Q: What is the target, and where is the site?

A: It is a helix-turn-helix domain-containing helicase protein from Clostridiaceae, possibly just one domain of it. The site spans helices and loops toward the C-terminal end. Every structure and outcome here is a prediction, with no measurements behind it.

Q: The target sequence is: MAGEKRKKVIIDNETRKVDEIAIDMLKNNIKIDEVSKEIEVSISTILGYVTDYIKEFGENGFNINLNDFYNEEEEETILKAINKVGYEKISLIKKELPDYIKYEAIRAVILKEFFKA

The starting nanobody is: QVQLVESGGGLVQAGGSLRLSCAASGRIPRFYTNGWFRQAPGKEREFVAVVDWSGTTTDYAHSVKGRFTISRDNAKNTVYLQMNSLKPEDTAVYYCAVLYPSGGSYIVEYWGQGTQVTVSS

Numbering runs sequentially along each chain, without an antibody scheme. What does Y100I do in the binder's CDR3?

A: Y100 packs against the target's Y87 and E88 and hydrogen-bonds to E88. The mutant ranks far worse than the reference, the best design so far. No reliable pose emerges, perhaps because branched isoleucine cannot replace a flat ring.

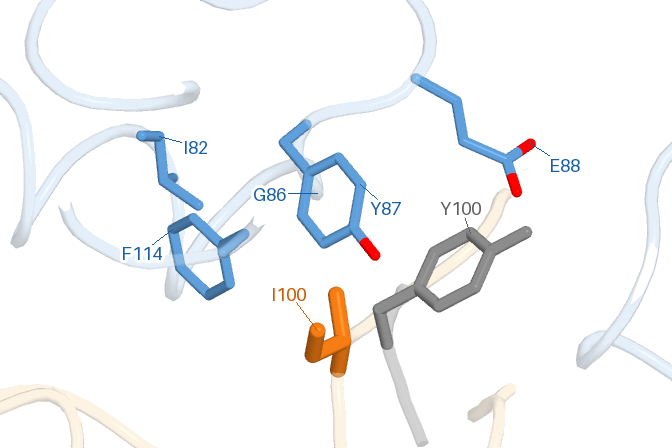
Y100I near target Y87 and E88, with the old side chain gray, the new one orange and target residues blue. Dashes in these pictures mark polar contacts in a single prediction; only those that persist from model to model count as bonds in the text.

Q: What about R27A, Y100H and S102V together?

A: In CDR1, R27 forms a salt bridge and a backbone hydrogen bond with target E113, while Y100 and S102 hydrogen-bond to target E88. The predicted effect is strongly negative. Without a dependable pose, the blame cannot be divided.

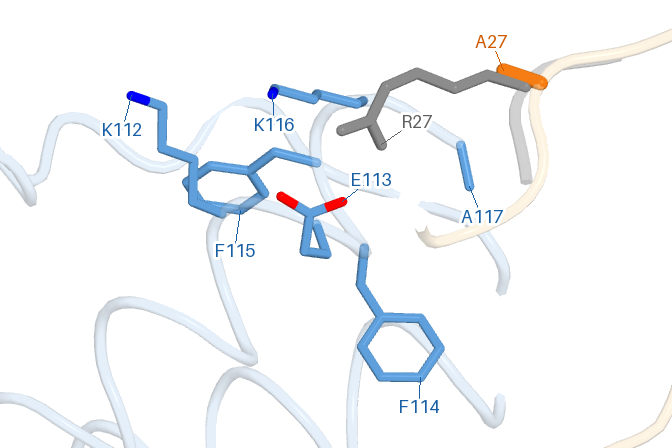
R27A near target E113 and F114.

Q: And I107K in CDR3?

A: I107 only grazes target E88. The mutant is superior by the score and becomes the reference. K107 forms a salt bridge with E88, so complementary charge probably explains the gain. Binder Y32 also gains a hydrogen bond to target Y87, though R30 and W53 lose their packing on target L79.

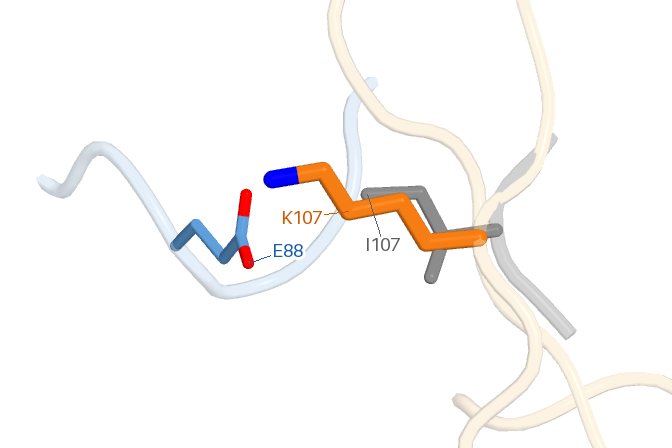
I107K with target E88.

Q: How does Y100F fare?

A: Y100 still packs on target Y87 and E88, with its hydrogen bond to E88. The rank is about unchanged, and tyrosine stays. Phenylalanine keeps the packing without the bond, suggesting that the ring matters more than the hydroxyl.

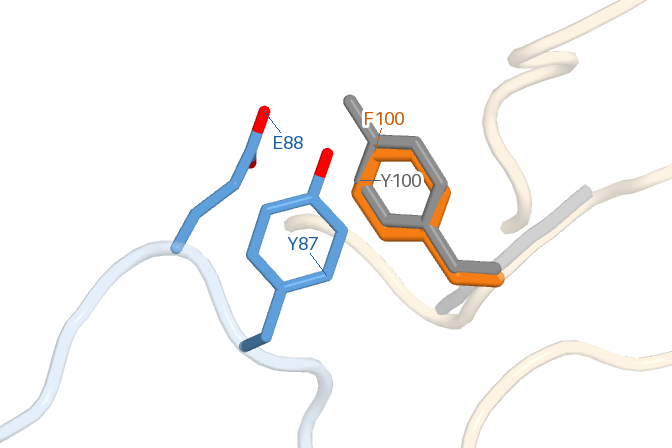
Y100F with target Y87 and E88.

Q: What happens with Y32N, Y100W and E109D?

A: Binder Y32, Y100 and E109 all touch target Y87, with Y32 and E109 hydrogen-bonding to it. This mutant is far inferior by the score. Its placement is uncertain; two shorter side chains and a bulkier ring may disrupt the fit around Y87.

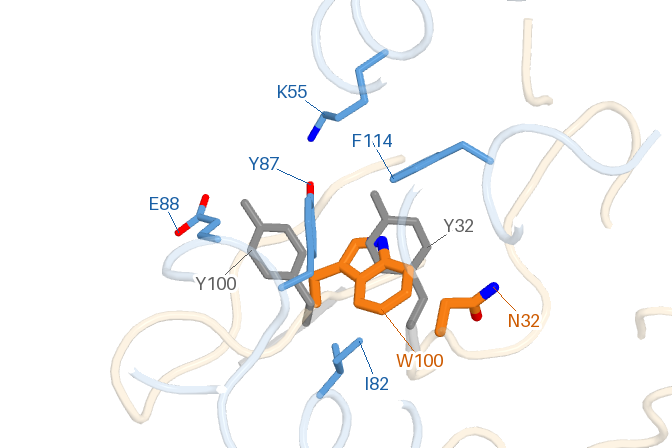
Y100W and Y32N overlaid on the reference pose, near target Y87 and E88.

Q: And Y32M, Y100R and S102I?

A: Both tyrosines pack on target Y87, and S102 hydrogen-bonds to target E88. The combination is expected to hurt badly. No convincing complex forms, plausibly because two rings are lost, though no mutation is isolated.

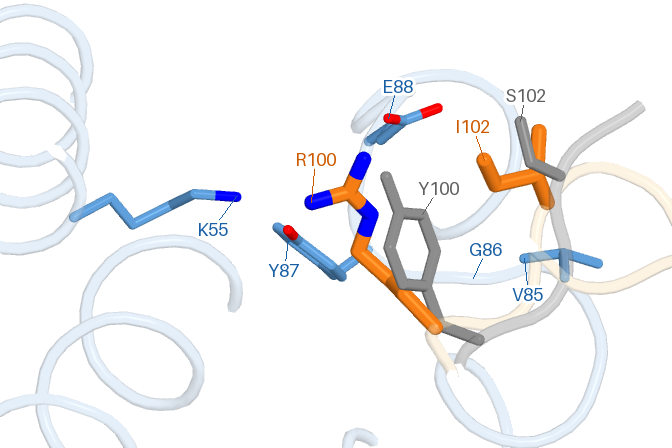
Y100R and S102I overlaid on the reference pose, near target Y87 and E88.

Q: What does P101K do?

A: This CDR3 proline rests on target V85 and G86. The predicted effect is roughly neutral, so the reference stands. Lysine hydrogen-bonds to the backbone of target K84, but K107 loses its salt bridge, and the two may cancel.

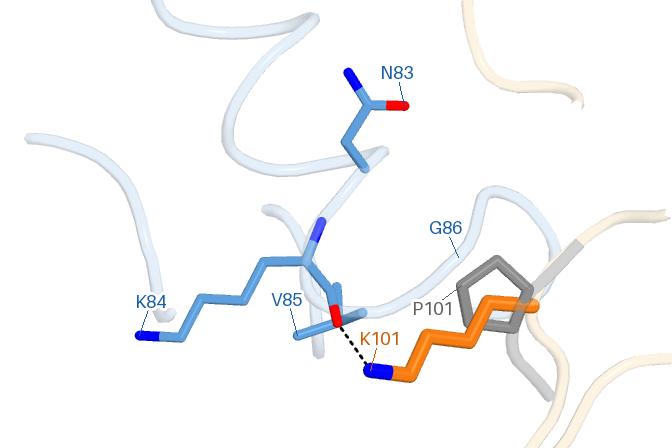
P101K near target K84, V85 and G86.

Q: What about T33W in CDR1?

A: T33 has no consistent target contact. The mutant is predicted to bind more tightly and is carried forward. Tryptophan packs on target N83 and hydrogen-bonds to its backbone, apparently reaching a surface that threonine is too short to use.

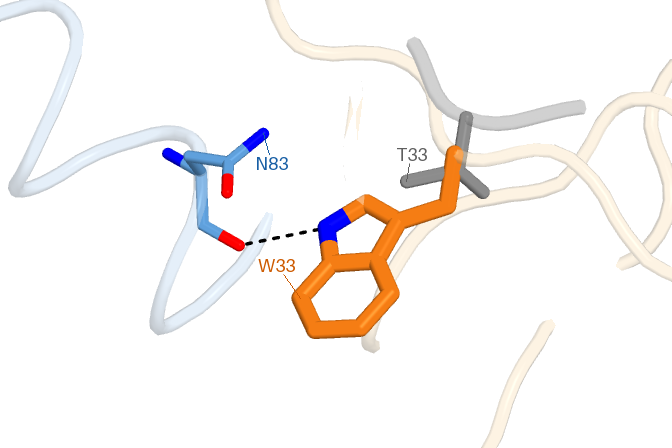
T33W with target N83.

Q: How do P29F, R30S and Y32K fare?

A: P29 packs on target E113 and F114, R30 forms salt bridges with E75 and E113, and Y32 contacts Y87. The mutant ranks much worse. It has no trustworthy pose, perhaps because CDR1 gives up charge pairing and packing at once.

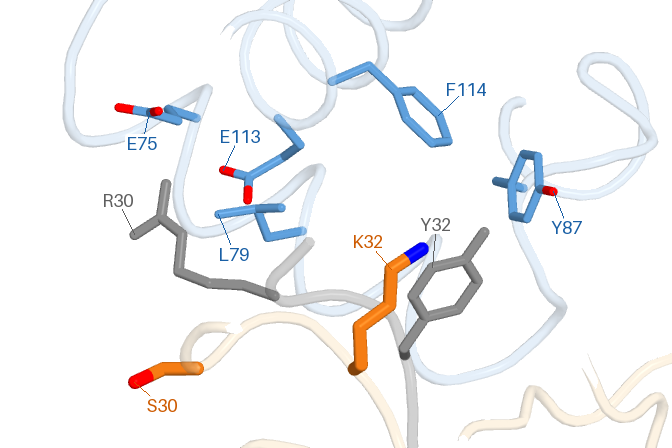
R30S and Y32K overlaid on the reference pose, near target E75, Y87 and E113.

Q: And Y100K with P101Q?

A: Together, Y100 and P101 cover the target from K84 to E88. The pair is predicted to bind far more weakly, and the pose is unresolved. Since position 101 tolerates lysine, losing the ring at 100 is the likelier cause.

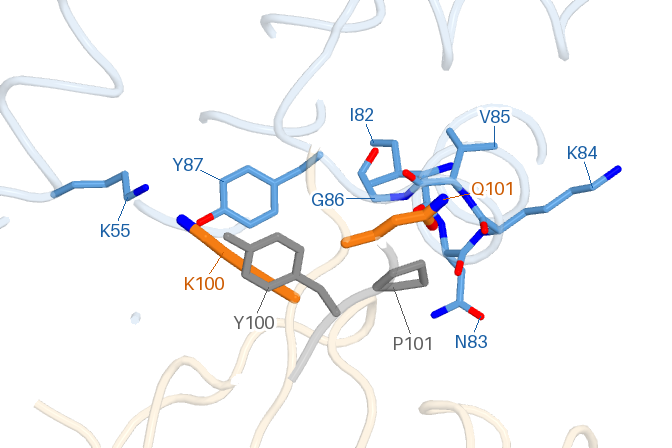
P101Q and Y100K overlaid on the reference pose, near target K84 through Y87.

Q: What about F31Y with S102R?

A: F31 in CDR1 nestles among target I82, Y87, I110, E113 and F114, while S102 now only brushes E88. The predicted effect is sharply negative. No pose is secure, and this mutant alone cannot show which mutation is responsible.

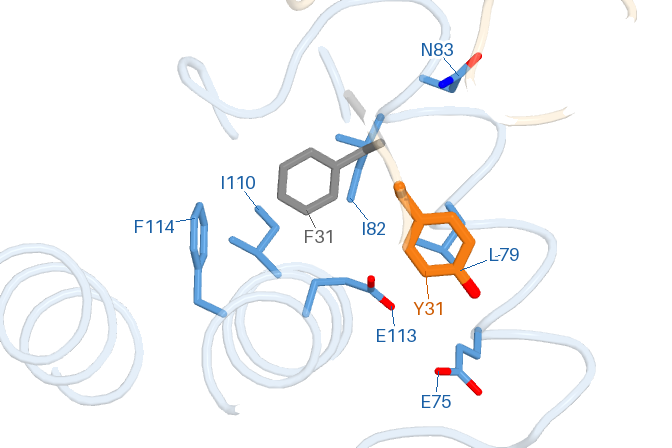
F31Y overlaid on the reference pose, near target I82, I110 and F114.

Q: What do R27T and P29L do?

A: R27 pairs with target E113 and packs on K116, and P29 lies against E113 and F114. These mutations are expected to hurt greatly. With no reliable complex, the lost charge and the lost proline rigidity are both possible causes.

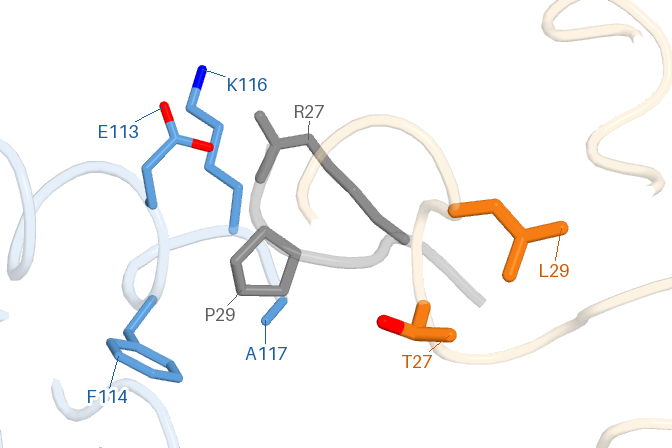
R27T and P29L overlaid on the reference pose, near target E113, F114 and K116.

Q: And F31Y alone?

A: F31 occupies the largely nonpolar pocket lined by target I82, Y87, I110 and F114. The mutant ranks far worse and has no credible pose, so this mutation could account for the result with S102R. The added hydroxyl probably crowds the pocket or is buried without a partner.

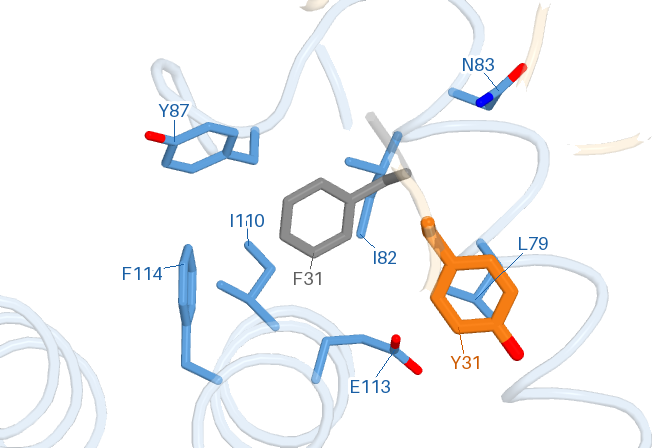
F31Y overlaid on the reference pose, near target I82, Y87, I110 and F114.

Q: How about W53Y, T57D and L99A?

A: In CDR2, W53 packs on target N83. Neither T57, also in CDR2, nor L99 in CDR3 touches the target consistently. The mutant ranks better and becomes the reference. Y53 just skims target E76, D57 and A99 make no lasting contact, and F31's backbone gains a hydrogen bond to N83. These contacts do not clearly explain the gain.

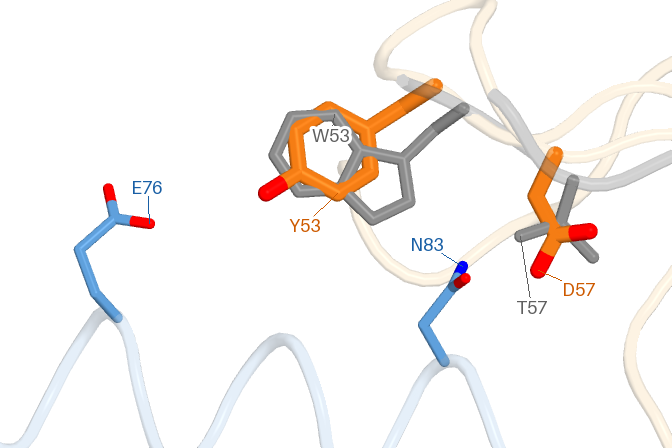
W53Y and T57D with target E76 and N83.

Q: What happens with F31V and P101A?

A: F31 fills its pocket, and P101 packs on target K84, V85 and G86. The predicted effect is positive, and both mutations are kept. V31 retains the pocket packing except with I110, while A101 touches only V85. Binder D52 gains a salt bridge with target K80, and R30 a backbone hydrogen bond to N83, although E109 loses its bond to Y87. Smaller side chains may let the loops settle differently, but neither mutation can be credited alone.

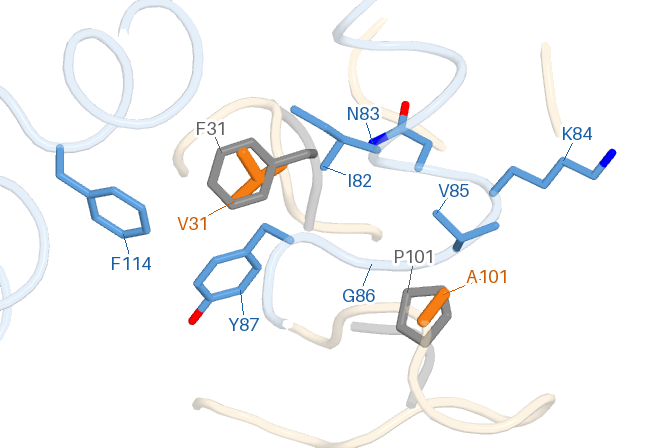
F31V and P101A near target I82, V85, Y87 and F114.

Q: And Y53H?

A: In this reference, Y53 hydrogen-bonds to target E76 and packs on L79 and N83. The mutant ranks about level, so tyrosine stays. Histidine hardly reaches L79 and N83, and binder D52 and S54 lose their links to target K80. Why this costs so little is unclear.

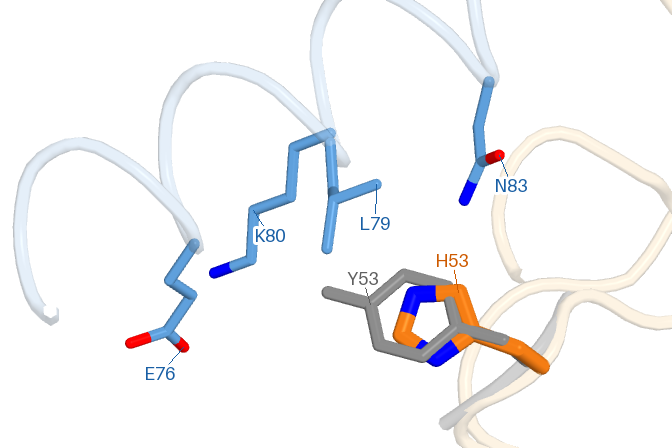
Y53H near target E76, L79, K80 and N83.

Q: Which design is best overall?

A: The one carrying F31V, T33W, W53Y, T57D, L99A, P101A and I107K. It ranks far better than the start, with a confidently predicted interface.

Its sequence is: QVQLVESGGGLVQAGGSLRLSCAASGRIPRVYWNGWFRQAPGKEREFVAVVDYSGTDTDYAHSVKGRFTISRDNAKNTVYLQMNSLKPEDTAVYYCAVAYASGGSYKVEYWGQGTQVTVSS

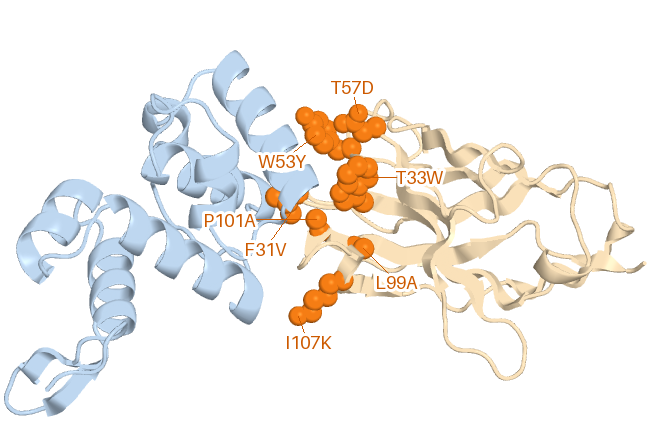
The final complex, with the target pale blue, the binder pale orange and side chains that differ from the start as orange spheres.

Q: What does this target want from a binder?

A: The predictions favor a nonpolar side chain at binder position 31, against target I82, Y87 and F114, with tyrosine or phenylalanine at 100 and tryptophan at 33 reaching target N83. They also favor lysine at 107, opposite target E88.

Binder R27 and R30 pair with the target's acidic patch, while P29 and Y32 supply packing, though all four are changed only in combinations. In the final model, binder D52, S54, T56 and D57 surround target K80 with acidic and hydroxyl groups. Positions 53 and 101 appear more tolerant.

The predictions argue against tyrosine at 31, isoleucine at 100, and combinations that remove the arginines at 27 or 30 or the rings around target Y87.